Engineer: The site mixes charged side chains, which are costly to strip of water, with nonpolar ones that favor being covered, and it spans both helix and loop. How does an antibody accommodate all that? The target is a DUF1488 family protein from Duganella, possibly just one domain of it.

The target sequence is: MEQEHGVRNVNKSAFGDFIDFDLRVVDSWRQCRISGTALVMLGSPAKVSGLKAFELYEARIGQIAASLSTTRAGGGRLAIISSDI

The starting Fv is: VH: EVQLQESGPSLVKPSQTLSLTCSVTGDSISNRFWSWIRKFPGNKLEYMGYIYGAESTYYHPSLKSRISITRDTSKNQYYLQLNSVTTEDTATYYCARTITGYWGQGTSVTVSS VL: DIVLTQSPATLSVTPGDSVSLSCRASQSVYNVLHWYQQKSHESPRLLIKYATTLVSGIPSRFSGSGSGTDFTLSINSVETEDFGMYFCQQLIQSPDTFGGGTKLEIK

Analyst: Every structure here, and every gain, loss or tie, is computed rather than measured. Residues are numbered sequentially along each chain, not by an antibody scheme. Binder residues carry VH or VL, and each trial is compared with the parent, the best design so far. The starting Fv has no reliably modelled placement on the target.

Engineer: What happens with VL K49->Y, in the framework just before CDR-L2?

Analyst: Predicted affinity falls. The complex is uncertain with either lysine or tyrosine, so there are no dependable contacts to explain why. VL K49 stays.

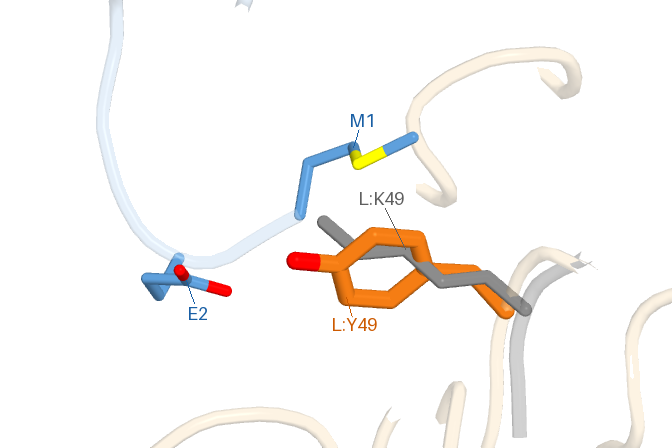
VL K49->Y with target M1 and E2, showing the old side chain in gray, the new one in orange and target residues in blue. The close-ups each come from a single predicted structure, whose polar contacts are dashed; some don't hold up in repeat predictions, and the text doesn't count them.

Engineer: And its neighbor in CDR-L2, VL Y50->M?

Analyst: Predicted affinity rises sharply. A well-defined complex emerges, with VL M50 lying against target Y57 on the helix. Methionine is slender and flexible, and its sulfur interacts well with aromatic rings, so it may fit where a rigid tyrosine cannot. That is an inference, since the earlier placement is too uncertain to compare. This design becomes the parent.

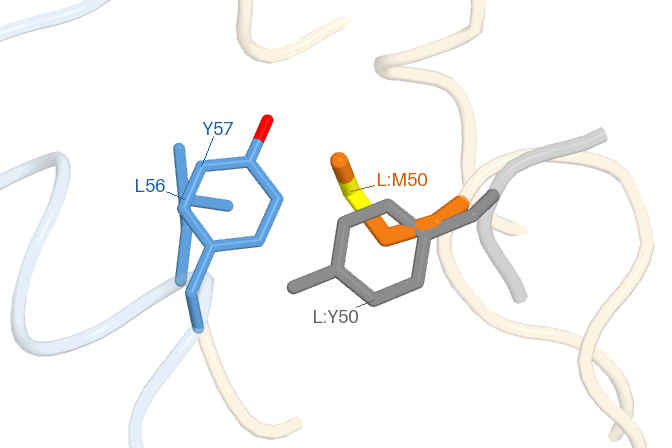
VL Y50->M with target L56 and Y57.

Engineer: What does VH F33->Q do in CDR-H1?

Analyst: It is predicted to diminish binding. VH F33 rests on target L51 and K52, and has a backbone hydrogen bond with target E55. Glutamine only grazes that glutamate. VH N31 also loses its hold on target V10, and VH R97 its salt bridge to target E55. The broad ring probably seats the heavy chain on the helix, so phenylalanine is kept.

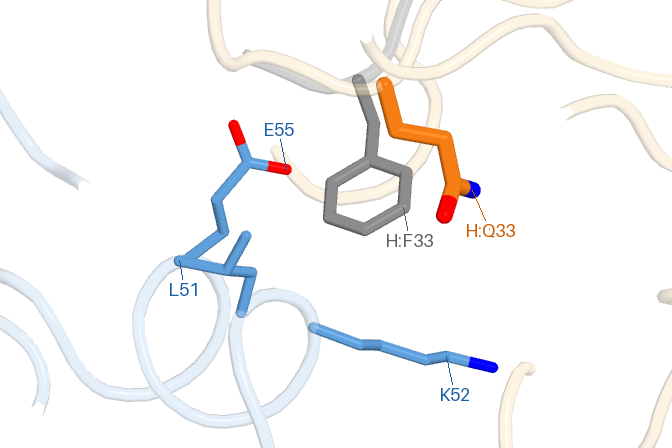
VH F33->Q with target L51, K52 and E55.

Engineer: How does VL I92->D fare in CDR-L3?

Analyst: It is predicted to be tolerated, with no real change. Isoleucine brushes target A46, V48 and K52, and aspartate is similarly distant from target K47 and V48. VL Y30 gains packing on target K47, and VL D96 a salt bridge to target K52, without net benefit. The position seems exposed enough to accept a charge. The parent stands.

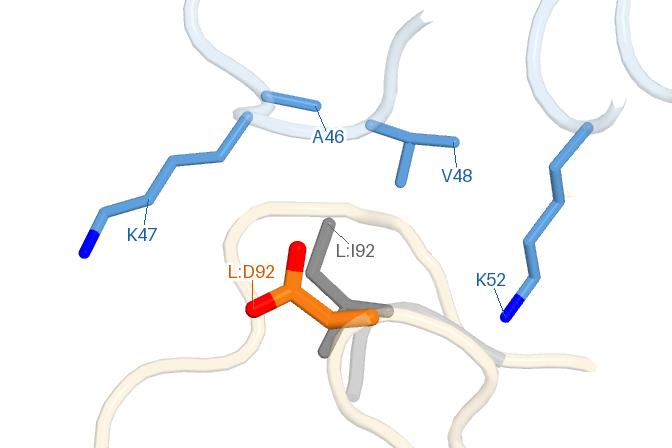
VL I92->D with target A46, K47, V48 and K52.

Engineer: What about VL S56->G in CDR-L2?

Analyst: Predicted affinity holds level. Serine just reaches target E2, while glycine makes no lasting contact. So faint a touch apparently contributes little, and the mutation is not carried forward.

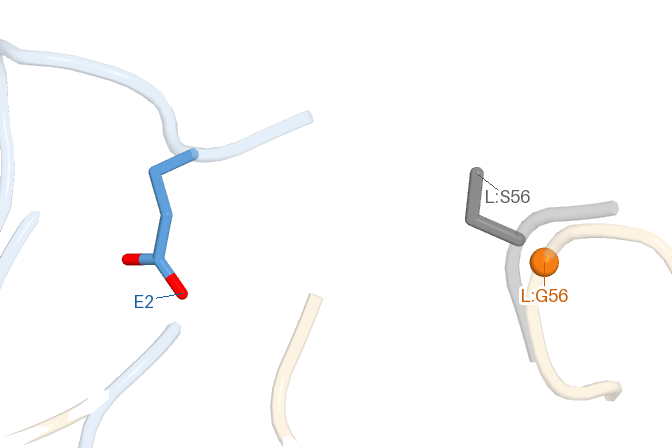
VL S56->G with target E2.

Engineer: Suppose CDR-H3 loses a hydroxyl, through VH Y102->F.

Analyst: The effect is computed to be neutral. Tyrosine skims target E4, and phenylalanine has no persistent partner. The hydroxyl seems dispensable, but removing it brings no gain, so VH Y102 remains.

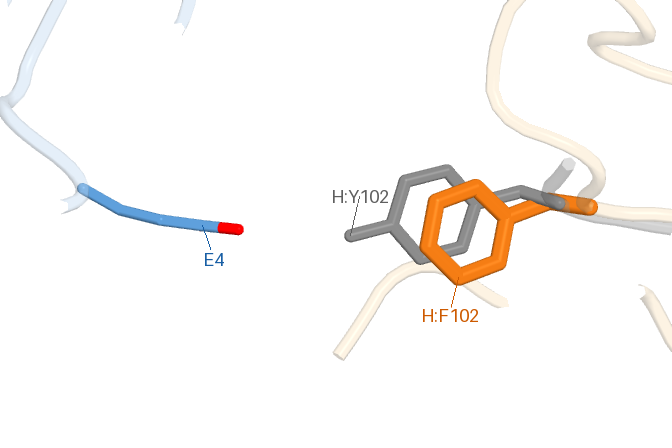
VH Y102->F with target E4.

Engineer: Back in the framework, what comes of VL K49->R?

Analyst: Predicted affinity is essentially unchanged. Lysine forms a salt bridge with target E2, whereas arginine donates a hydrogen bond to the backbone of target L56. One polar interaction may simply compensate for the other. The parent keeps lysine.

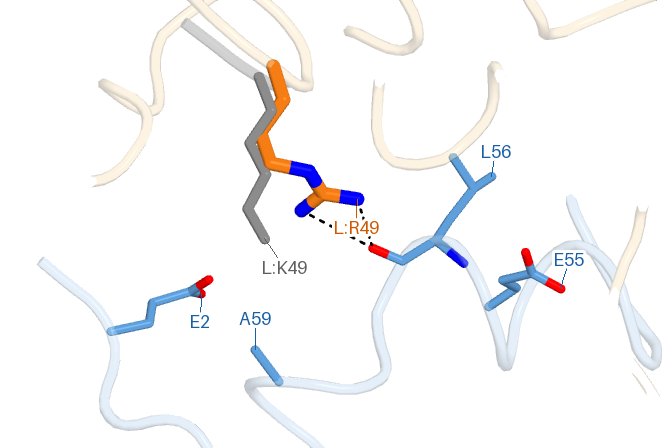
VL K49->R with target E2, E55, L56 and A59.

Engineer: What is the result of VH T100->Y in CDR-H3?

Analyst: It is computed to be unfavorable. Threonine has only a glancing contact with target E55. Tyrosine packs against target E55 and E58, hydrogen bonding to the backbone of the former and also to the latter. Salt bridges appear from VH R32 to target E55 and from VL D96 to target K52, and VL I92 settles on target V48.

Engineer: Why isn't that enough?

Analyst: VH N31 loses both its packing and its backbone hydrogen bond at target V10. The bulky ring may shift the heavy chain away from that loop, and covering carboxylates carries a desolvation cost. New contacts have to be weighed against what they displace. Threonine stays.

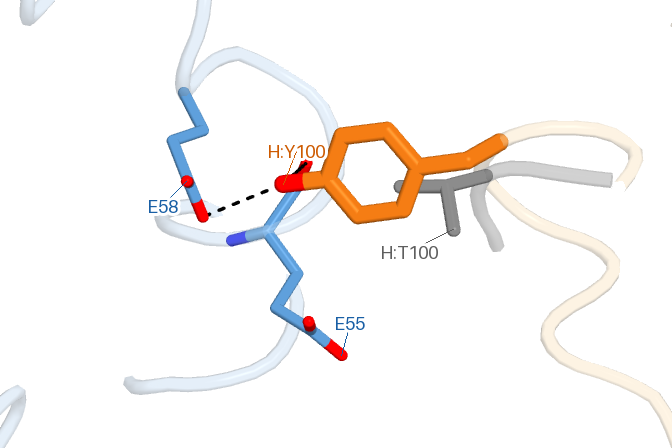
VH T100->Y with target E55 and E58.

Engineer: How about VL Y30->I in CDR-L1?

Analyst: Predicted affinity decreases steeply. Both side chains lie against target P45 and A46, so the local partners alone don't explain it. A flat aromatic ring often stacks well on proline, which branched isoleucine may imitate poorly. Across the interface, VH N31 also loses its hydrogen bond to the target V10 backbone. Tyrosine is retained.

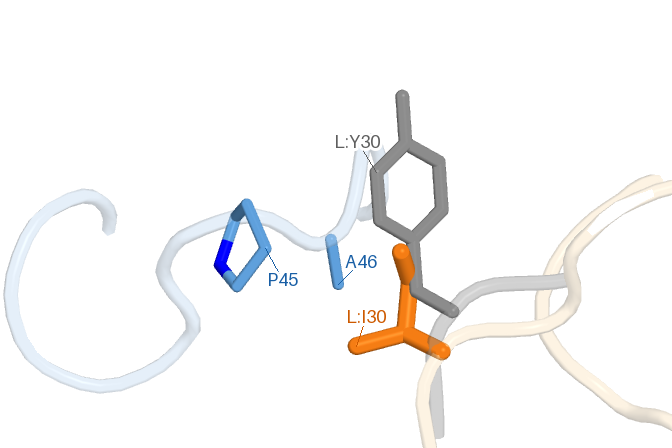
VL Y30->I with target P45 and A46.

Engineer: What does histidine do in CDR-H3, as VH Y102->H?

Analyst: Predicted affinity stays about where it is. The faint contact with target E4 disappears, while VL Y30 picks up packing on target K47. Together with the phenylalanine result, this suggests that VH position 102 does little at the interface. The parent is unchanged.

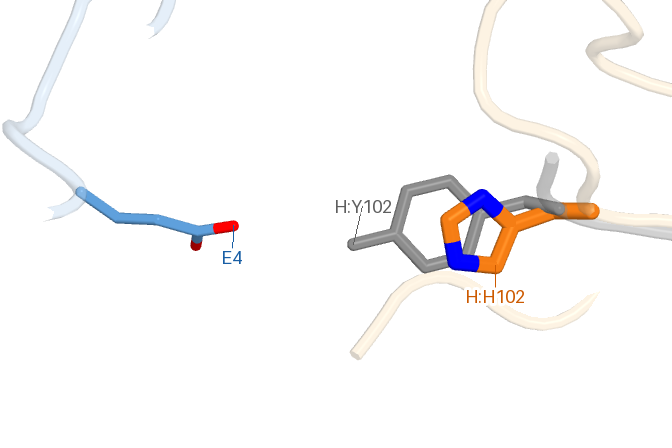
VH Y102->H with target E4.

Engineer: And VH I99->P, in the same loop?

Analyst: That is predicted to be damaging. Proline still covers target E55 and L56, as isoleucine does, but the surroundings rearrange. Target E55 loses its salt bridge with VH R97 and its backbone hydrogen bond with VH F33, and the hydrogen bond from VH N31 to target V10 breaks. In exchange, VH R32 pairs with target E55, VL D96 pairs with target K52, and VL I92 meets target A46. Proline restricts the backbone and lacks an amide hydrogen, so it plausibly reshapes the loop. Isoleucine is kept.

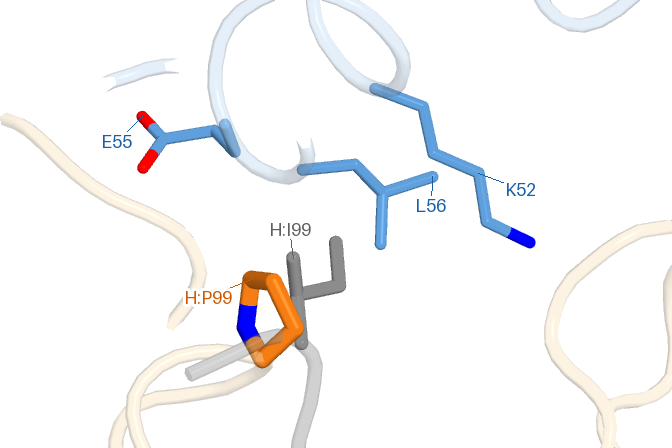
VH I99->P with target K52, E55 and L56.

Engineer: In CDR-H2, what follows from VH Y52->V?

Analyst: The mutation is predicted to be tolerated, without a gain. Tyrosine leans on target L51, which the shorter valine hardly reaches. VH N31 moves its packing from target V10 to L51, perhaps making up the difference. The parent keeps tyrosine.

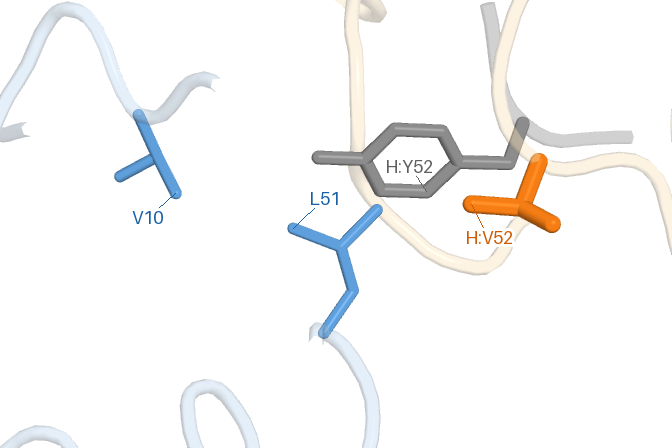
VH Y52->V with target V10 and L51.

Engineer: What happens with VH D27->Y in CDR-H1?

Analyst: It is predicted to boost binding. Aspartate has no stable contact, whereas tyrosine lies along target E2, Q3 and E4 near the N-terminus. The ring offers a surface for their methylene groups, and the mutation removes a negative charge from an acidic neighborhood. Either could help. VL I92 also gains packing on target V48 and VL D96 a salt bridge to target K52, while VL K49 gives up its salt bridge to target E2. This design is the new parent, carrying VL M50 and VH Y27.

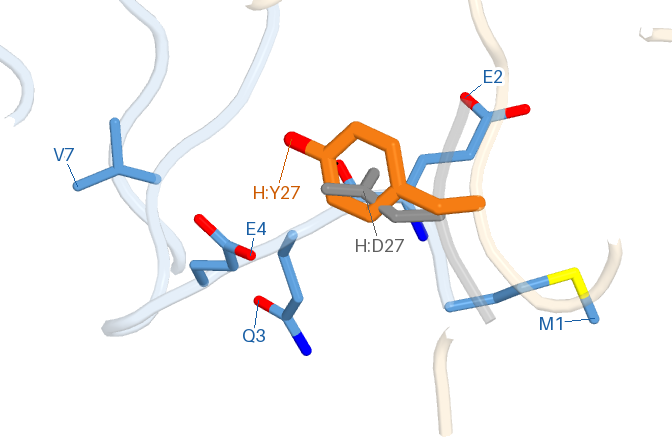
VH D27->Y with target M1, E2, Q3, E4 and V7.

Engineer: On that parent, how does VL Y30->N do?

Analyst: Predicted affinity falls. Asparagine keeps contact with target P45 and A46 and adds a hydrogen bond to the target G43 backbone, while VH R32 gains a salt bridge to target E4. These additions evidently don't replace the tyrosine, which again suggests that the aromatic face matters. VL Y30 stays.

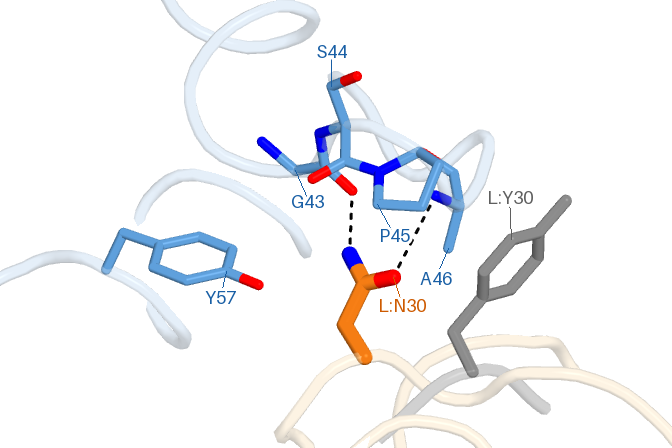
VL Y30->N with target G43, S44, P45, A46 and Y57.

Engineer: What about VL S94->D in CDR-L3?

Analyst: It is computed to make little difference. Serine sits at the edge of contact with target K52, and aspartate forms a salt bridge with it. VH N31 also gains a hydrogen bond to target N11. The lysine already pairs with VL D96 in the parent, so another acid may barely repay the water it sheds. The mutation is not adopted.

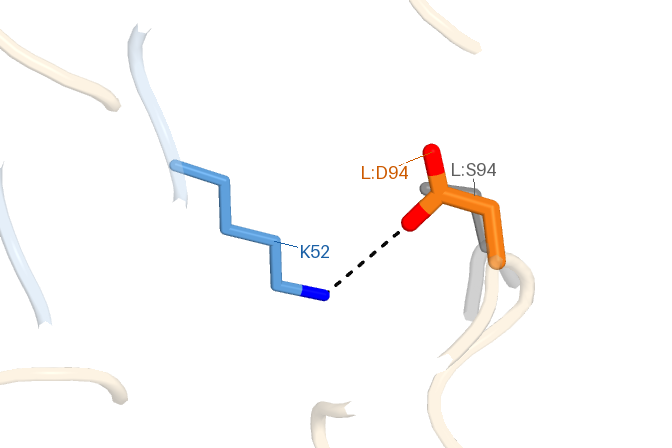
VL S94->D with target K52.

Engineer: And VH F33->L, which keeps that position hydrophobic?

Analyst: It is predicted to be severely damaging. Leucine retains packing on target K52 and E55 but no longer covers L51. Both VH N31 and VH Y52 lose their hydrogen bonds to the target V10 backbone, though VH R32 gains a salt bridge to target E4. Glutamine also loses target L51, so the reach and shape of the ring seem to matter beyond hydrophobicity alone. Phenylalanine remains.

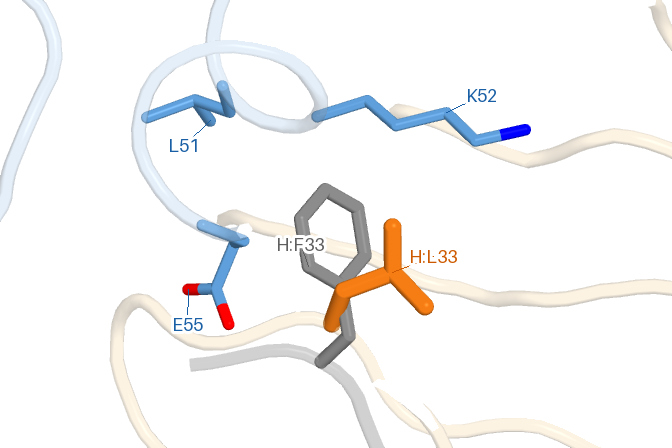
VH F33->L with target L51, K52 and E55.

Engineer: What does VL Y30->I do now that the parent carries VH Y27?

Analyst: Predicted affinity again drops sharply. Isoleucine contacts target P45 and A46, as tyrosine does, and adds K47. Nearby, VL V32 moves from target L56 to V48, and VL I92 loses V48. The accompanying losses differ between the two parents, but both are consistent with the ring helping to position the Fv. The parent stands.

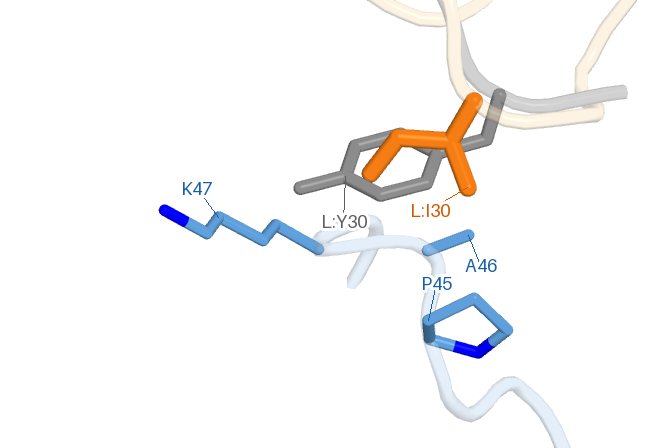
VL Y30->I with target P45, A46 and K47.

Engineer: Which design comes out best overall?

Analyst: The one combining VL Y50->M and VH D27->Y. It is predicted to bind far better than the start, with a confidently modelled interface, although real binding is unknown.

Its sequence is: VH: EVQLQESGPSLVKPSQTLSLTCSVTGYSISNRFWSWIRKFPGNKLEYMGYIYGAESTYYHPSLKSRISITRDTSKNQYYLQLNSVTTEDTATYYCARTITGYWGQGTSVTVSS VL: DIVLTQSPATLSVTPGDSVSLSCRASQSVYNVLHWYQQKSHESPRLLIKMATTLVSGIPSRFSGSGSGTDFTLSINSVETEDFGMYFCQQLIQSPDTFGGGTKLEIK

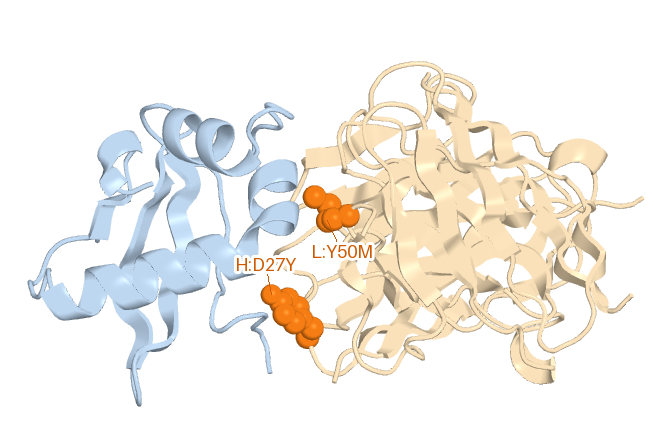
The whole final complex, with the target in pale blue, the binder in pale orange and the side chains that differ from the start as orange spheres.

Engineer: So what does this target want from a binder?

Analyst: The predictions favor well-fitted nonpolar surfaces along its helix: an aromatic VH F33 over target L51, K52 and E55, a flexible VL M50 against target Y57, and VH I99 with VL V32 at target L56. On the loops they favor tyrosines, with VL Y30 at target P45 and A46, and VH Y27 along target E2 to E4.

Polar partners complete the modelled interface. VH R32 and R97 pair with target E55, VH R32 also with target E58, and VL D96 with target K52, though these residues are not themselves varied. The hydrogen bond from VH N31 to the target V10 backbone looks worth preserving, since its loss repeatedly accompanies weaker predicted binding. VL positions 56, 92 and 94 and VH positions 52 and 102 accept the substitutions tried, as does VL position 49 with arginine.

The predictions argue against giving up the rings at VH F33 or VL Y30, putting proline at VH position 99 or bulky tyrosine at VH position 100, and assuming that an extra salt bridge or hydrogen bond will make up for a poorer fit.